Designing a nanobody against an SgcJ/EcaC family oxidoreductase

How can a binder grip a surface on which oily side chains, acidic groups and polar backbone lie side by side? Covering nonpolar atoms is favorable, but any polar group stripped of water along the way needs a new partner. This was the problem posed by a site of helices, strands and loops on an SgcJ/EcaC family oxidoreductase from an Actinomycetes bacterium. All structures and outcomes described here were computed, and none was tested by experiment.

The target sequence, possibly one domain of the protein: MVSPEQVQHVVDAYVAGTNAEERAAVLALFRPDAVWHDPVGQPPHVGHEGIGAFWDQVHALAERIELVPGDVIVAGNEAAMVFKIHTVVGGTSMEMDAVEIFEIGDDGRIVTLKAYWDMSRARTRPERG

The starting nanobody, 118 residues long: EVQLVESGGGLVQPGGSLRLSCAASDYTFRLYGMGWYRQAPGKGREFVAAITSGGRTYYADSVKGRFTISRDNSKNTVYLQMNSLRAEDTAVYYCAAATYETLYYPYWGQGTQVTVSS

Structure prediction before any mutation:
């Protein structure tokens, strides 16, 4: 069974890797057969191939992506992270509150990641150069 | 809803050139980030090039110096000029369009085949 410290470490590594745009480091946090729901309710991204394609899509079309973590609550082998996501797409800066739920396997890798967000709650402004 | 139609694909010899076009149906085209992606048989879709609404460009390392993305907002069209083509550039090329709202589920075109072969 993974320790709470190991679960917290995975969450921290996910945030740091995403903000540093380190594709390989982030993919390595996931099991080869992991499932990433983003957002929940849409077709998921499955395995390193699906998750990698999703990564490539998002990071290429967005001029900038930044995760700003708030509270992270660890319970057993799972964590809930409240965070803000800041993106710049097509010259528009957007900030939105989101929650991600991490399920970590006994090998210390992500089995399931579920992202909860609602675009109607996004805050926007035109991006200045 | 945005409709994206790619054109300009075809068969070309190594070292040759092609220009792809992607026409968008939405008069708010100037507000979209636009990109080109490609997918070879048996591989995942990979990023090729992107251009912001303001005209800033980004390229995959594998195409830098050979490919140029551009846009013409008066024609609602994005282009990909592909020079010095190589066999590994063979793929179906897809146009993508996104605002901040559709980043995770952008609009995609149907694709146009590019084949680089002797």
């Amino acid at each position: 069974m993974v320790s709470p410290e190991q679960v917290q470490h995975v969450v921290d590594a996910y945030v740091a890797g995403t903000n540093a745009e380190e594709r390989a480091a982030v993919l390595a946090l996931f099991r080869p057969d992991a499932v990433w729901h983003d957002p929940v309710g849409q077709p998921p991204h499955v395995g390193h191939e699906g998750i990698g394609a999703f990564w490539d899509q998002v990071h290429a079309l967005a001029e900038r992506i930044e995760l700003v973590p708030g509270d992270v609550i660890v319970a057993g082998n799972e964590a809930a992270m409240v965070f803000k996501i800041h993106t710049v797409v097509g010259g528009t800066s957007m900030e939105m509150d989101a929650v991600e739920i991490f399920e970590i396997g006994d090998d210390g890798r992500i089995v399931t990641l579920k992202a909860y967000w609602d675009m109607s709650r996004a805050r926007t402004r035109p991006e200045r150069g | 809803e945005v409709q994206l139609v790619e054109s300009g694909g075809g068969l070309v010899q190594p070292g040759g050139s092609l220009r792809l076009s992607c026409a968008a149906s939405d008069y708010t085209f100037r507000l979209y980030g636009m990109g080109w992606y490609r997918q070879a048989p048996g591989k995942g879709r990979e990023f090729v090039a992107a251009i912001t609404s303001g005209g800033r460009t980004y390229y995959a390392d594998s195409v830098k110096g050979r490919f140029t993305i551009s846009r013409d907002n008066s024609k609602n069209t994005v282009y990909l000029q592909m020079n010095s083509l190589r066999a590994e550039d063979t793929a179906v090329y897809y146009c993508a369009a996104a605002t901040y709202e559709t980043l995770y589920y952008p609009y995609w075109g149907q694709g146009t085949q590019v084949t680089v072969s002797s």

Residues are numbered sequentially along each chain, without an antibody numbering scheme. At the start, the binder's framework residues Tyr37 and Phe47 rested on the target's Gln57 and Ala60. Of its three binding loops, CDR2 met the target's Glu63 and Gly90, while CDR3 spread over a largely nonpolar patch that included Phe54, Val58, Leu61, Val89 and Met119. Each variant was made from the best design so far and compared with it.

1. The L103H variant, modelled in complex with the target, was seemingly a much weaker binder. In CDR3, Leu103 had lain against the target's Val58, Leu61, Ala62 and Val89, with its backbone hydrogen-bonded to Gln57. With histidine, no reliable binding arrangement emerged, so there were no new contacts to inspect. A rigid, polar ring may have been hard to accommodate among these aliphatic side chains. Leucine stayed.

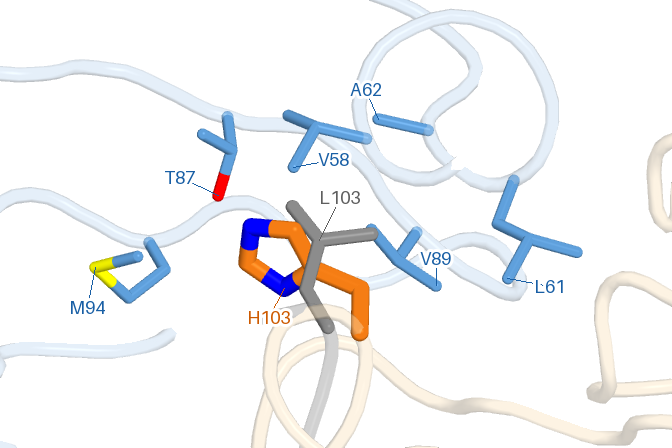
L103H near the target's Val58, Leu61, Ala62 and Val89, with the old side chain gray, the new one orange and target residues blue. Each close-up shows one of several predicted models, with close polar atoms joined by dashes; only those that persist from model to model count as bonds in the text.

2. The Y58F/Y105H variant was predicted to bind about as well as the starting design. In CDR2, Tyr58 had only grazed the target's Glu63, and phenylalanine grazed Ala60 instead. In CDR3, Tyr105 had contacted the target's Pro39 and Gln42, whereas histidine kept only Gln42. The binder's Arg56 also gained a hydrogen bond to the backbone of Glu63. These changes may have been individually minor or may have cancelled, and neither substitution was kept.

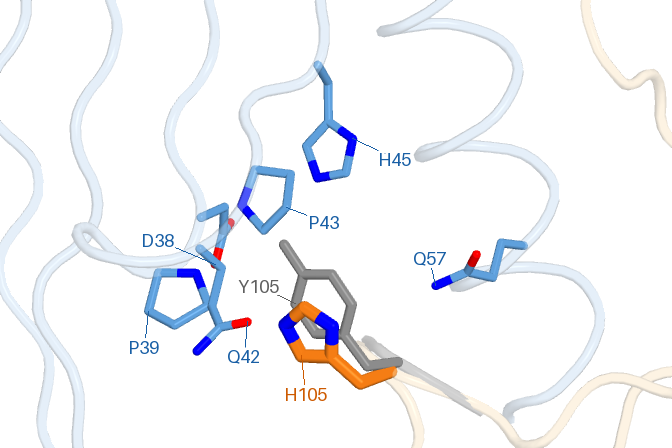
Y105H with the target's Pro39, Gln42 and nearby residues.

3. E101F gave a complex predicted to be far looser than that of the starting design. Glu101, in CDR3, had leaned on the target's Met119. An aromatic ring might seem a natural partner for methionine, yet the variant could not be placed on the target with confidence. The single original contact did not explain so large an effect, and glutamate was retained.

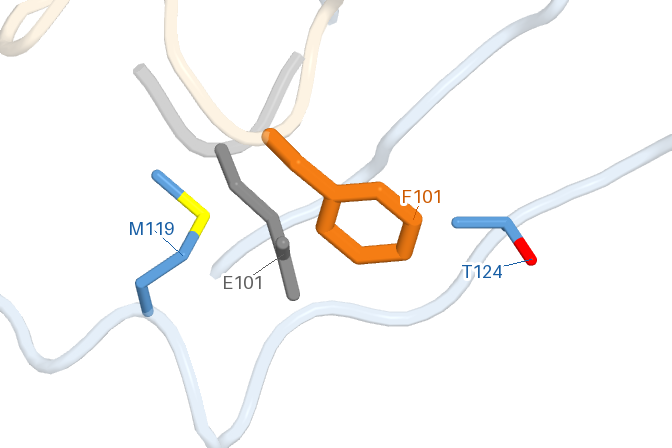
E101F beside the target's Met119 and Thr124.

4. In the modelled complex, S53K appeared to weaken binding. Ser53, in CDR2, had sat against the target's Gly90 and formed a hydrogen bond to its backbone. Lysine touched both Gly90 and Gly91 but lacked that bond. A short hydroxyl side chain probably suited this glycine loop, whose only polar partners are backbone atoms, better than a long, flexible, charged one. Serine remained.

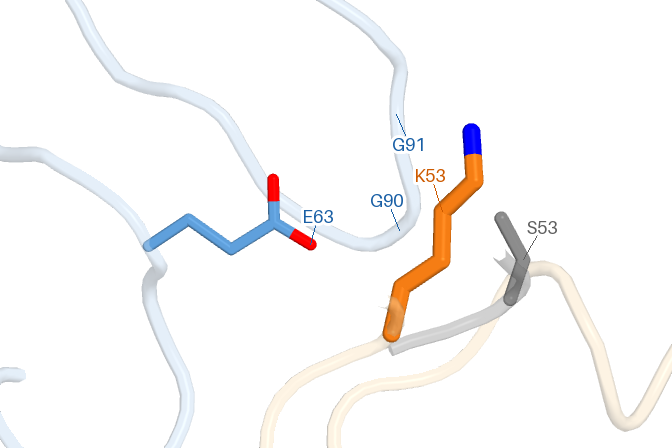
S53K near the target's Gly90, Gly91 and Glu63.

5. The G33S variant was expected to bind more avidly than the starting design. Gly33, in CDR1, had made only glancing contact with the target's Leu61 and Gly90. Serine settled against Leu61 and hydrogen-bonded to its backbone. It plausibly filled a small gap while supplying a polar partner at very little cost in bulk. This variant became the best design so far.

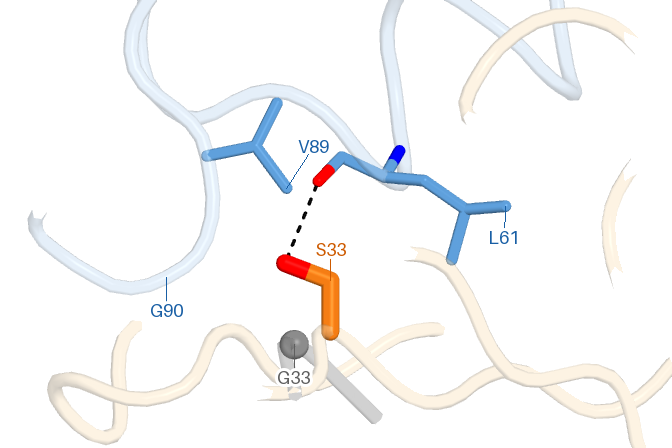
G33S with the target's Leu61, Val89 and Gly90.

6. Y58D was predicted to tighten binding further. In the Ser33 design, the binder's Tyr58 rested on the target's Ala60, which aspartate scarcely reached. Reduced contact offered no evident reason for a gain, although it did suggest that an aromatic ring was dispensable here. Asp58 was carried forward with Ser33.

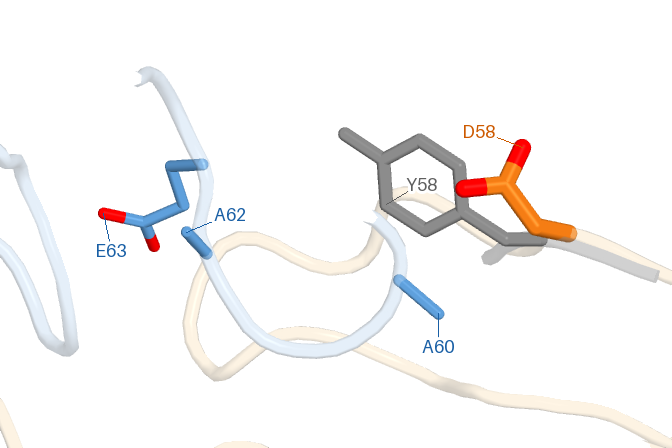
Y58D near the target's Ala60, Ala62 and Glu63.

7. The T52Y/D58R variant, with two substitutions in CDR2, was seemingly a stronger binder in the model. Thr52 had contacted only the target's Glu63, whereas tyrosine lay along Leu61, Ala62 and Glu63 and hydrogen-bonded to the backbone of Ala60. Where Asp58 had brushed Ala60, arginine formed a salt bridge with the target's Glu21 and a hydrogen bond to the backbone of His59.

Elsewhere, the binder's Tyr37 gained a hydrogen bond to the backbone of Asp56, and its Arg56 a salt bridge with Glu63. The binder's Ala50, Ser53 and Tyr100 lost contacts with Ala60, Glu63 and Val89, respectively. Broader coverage and charge pairing could both have helped, but this variant alone could not divide the credit. Both substitutions joined Ser33 in the best design so far.

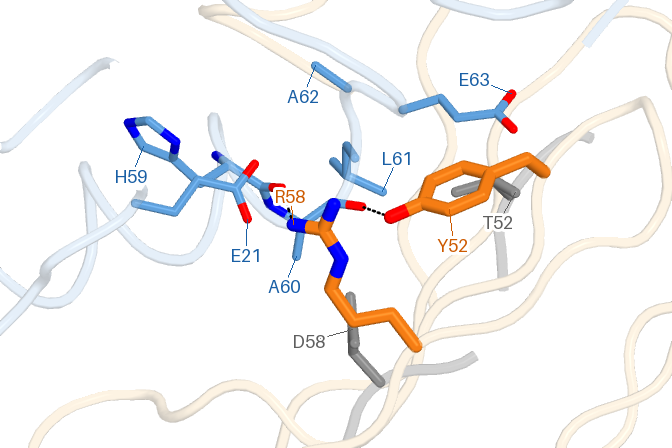
T52Y/D58R with the target's Glu21, His59, Ala60, Leu61, Ala62 and Glu63.

8. The P106L variant was predicted to bind less avidly than the best design so far. Proline and leucine at this CDR3 position both contacted the target's Gln57 and Leu61, and the binder's Tyr104 even gained contact with Met119. The contacts therefore did not account for the decline. Proline restricts backbone rotation and may have helped hold the loop in shape, and it stayed in place.

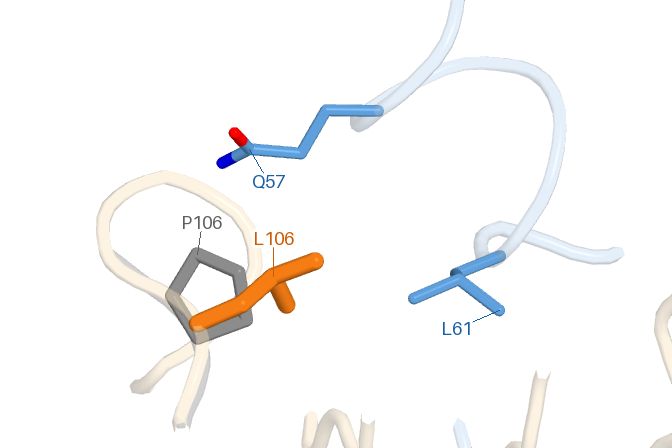
P106L against the target's Gln57 and Leu61.

9. Y52T, which restored threonine while leaving Arg58, probably loosened the complex according to the calculation. Threonine touched and hydrogen-bonded to the target's Glu63, but gave up tyrosine's contacts with Leu61 and Ala62 and its bond to the Ala60 backbone. The binder's Tyr37 and Ser53 lost their bonds to the backbones of Asp56 and Gly91, and Arg56 lost its salt bridge.

New contacts from the binder's Ala50 and Arg58 to Ala60, and from Gly54 to Glu63, evidently did not compensate. This reversal isolated a contribution from Tyr52, which seemed to support neighboring interactions as well as its own. Tyrosine was kept.

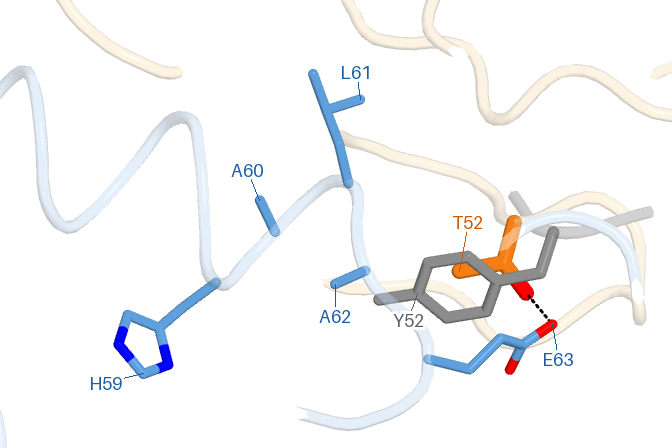
Y52T beside the target's Ala60, Leu61, Ala62 and Glu63.

10. Modelled with the target, the L31M variant seemed no different as a binder. Leu31, in CDR1, had just reached the target's Gly90, and methionine just reached Gly90 and Thr92. Exchanging one nonpolar side chain for another at the rim presumably buried little extra surface. The substitution was not adopted.

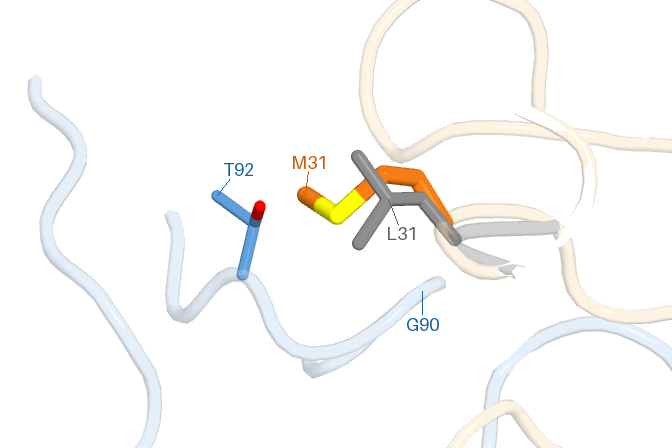
L31M near the target's Gly90 and Thr92.

11. The Y105L variant was expected to bind less avidly than the best design so far. By this stage the binder's Tyr105 only skimmed the target's Gln57, and leucine skimmed Gln42 and Gln57. Such faint contacts did not explain the loss. Since histidine had been tolerated in variant 2, a flat ring might matter to the loop, though that variant had a different background and a second substitution. Tyr105 remained.

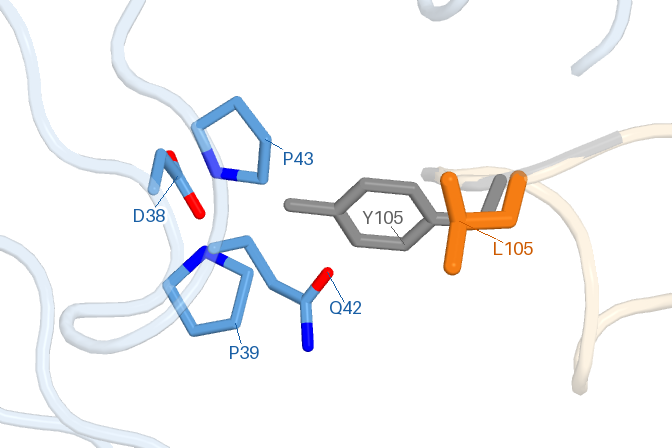
Y105L with the target's Pro39, Gln42 and their neighbors.

12. Y52P/Y100H was predicted to give a looser complex. Proline at binder position 52 retained only the contact with the target's Glu63. In CDR3, Tyr100 had spanned the target's Thr92, Met94, Met119 and Thr124, but histidine reached only Thr92. As in variant 9, the binder's Ala50 and Gly54 gained contacts, while the Tyr37 hydrogen bond and Arg56 salt bridge disappeared. Removing Tyr52 had already been unfavorable alone, so the cost of His100 could not be separated out. Both tyrosines were retained.

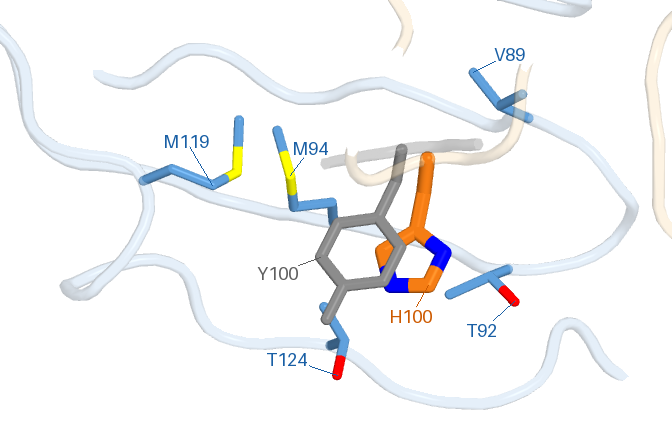
Y100H near the target's Thr92, Met94, Met119 and Thr124.

13. The modelled G54N variant appeared to bind much as the best design so far did. Gly54, in CDR2, had no stable contact with the target, and asparagine lightly touched Glu63. The binder's Tyr100 regained Val89, while Ser53 lost its bond to the Gly91 backbone and Arg56 its salt bridge with Glu63. That salt bridge thus seemed not to be essential. Glycine stayed.

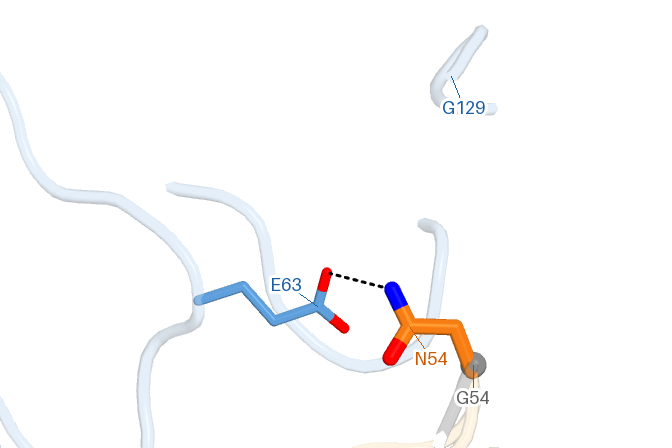
G54N with the target's Glu63 and Gly129.

14. The L103A variant was expected to bind about as well as the best design so far. Alanine gave up leucine's close packing and the backbone bond to the target's Gln57, and made only light contact with Val58, Thr87, Val89 and Met94. Its neighbors adjusted: the binder's Tyr37 met Leu61, and Tyr104 contacted Met94 and hydrogen-bonded to Thr87, although Tyr104 left Phe54 and Tyr100 left Met119. A small nonpolar residue may have left room for compensating contacts. With no gain predicted, leucine was kept.

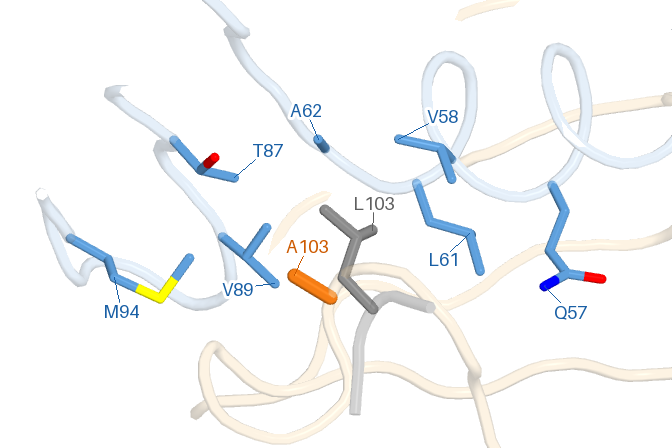
L103A among the target's Val58, Leu61, Thr87, Val89 and Met94.

15. L103Q was computed to make the complex looser. Glutamine contacted the target's Thr87 and Val89 and hydrogen-bonded to Thr87, but lost Val58, Leu61, Ala62 and the backbone bond to Gln57. New interactions of the binder's Tyr37 and Trp108 with Gln57, and of Tyr104 with Met119, were apparently insufficient. Taken with histidine and alanine, this suggested that the position tolerated lost bulk better than a sizeable polar group. Leu103 remained.

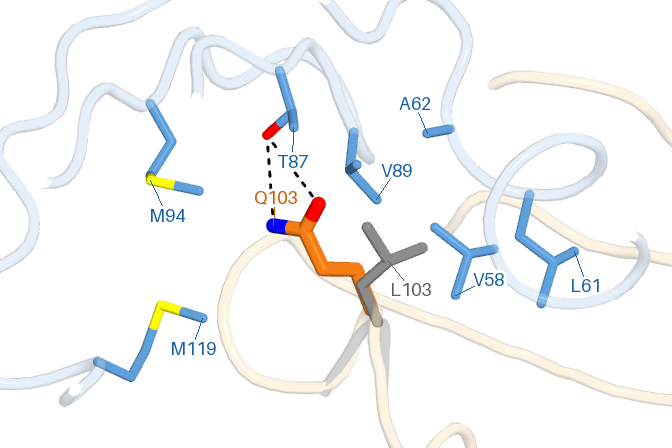
L103Q among the target's Val58, Leu61, Ala62, Thr87 and Val89.

The best design overall was variant 7, which differed from the start by G33S/T52Y/Y58R. It was predicted to bind far better than the starting nanobody, and its interface was modelled with confidence.

Its sequence: EVQLVESGGGLVQPGGSLRLSCAASDYTFRLYSMGWYRQAPGKGREFVAAIYSGGRTRYADSVKGRFTISRDNSKNTVYLQMNSLRAEDTAVYYCAAATYETLYYPYWGQGTQVTVSS

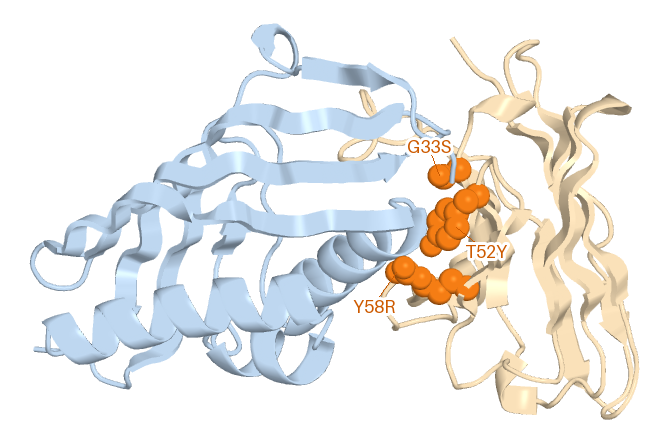
The final complex, with the target pale blue, the binder pale orange and the side chains that differ from the start shown as orange spheres.

The predictions favored a binder that covered the target's nonpolar patch with CDR3. Leu103 lay on Val58, Leu61, Ala62 and Val89, Tyr104 on Phe54, Val58 and Trp117, and Tyr100 on Thr92, Met94, Met119 and Thr124, although the tyrosines were never substituted alone. Position 103 did best with a nonpolar side chain, either leucine or alanine.

Around that patch, the predictions favored hydrogen bonds to the target's backbone, from small serines at binder positions 33 and 53 and a large tyrosine at 52. The framework's Tyr37 and Phe47 completed the contact along the target's helix. Arg58 and Arg56 paired with the target's Glu21 and Glu63, but neither pairing was shown to be necessary, and positions 31 and 54 tolerated the changes tried. The predictions argued against histidine or glutamine at 103, phenylalanine in place of Glu101, lysine at 53, a return to threonine at 52, and leucine in place of Tyr105 or Pro106.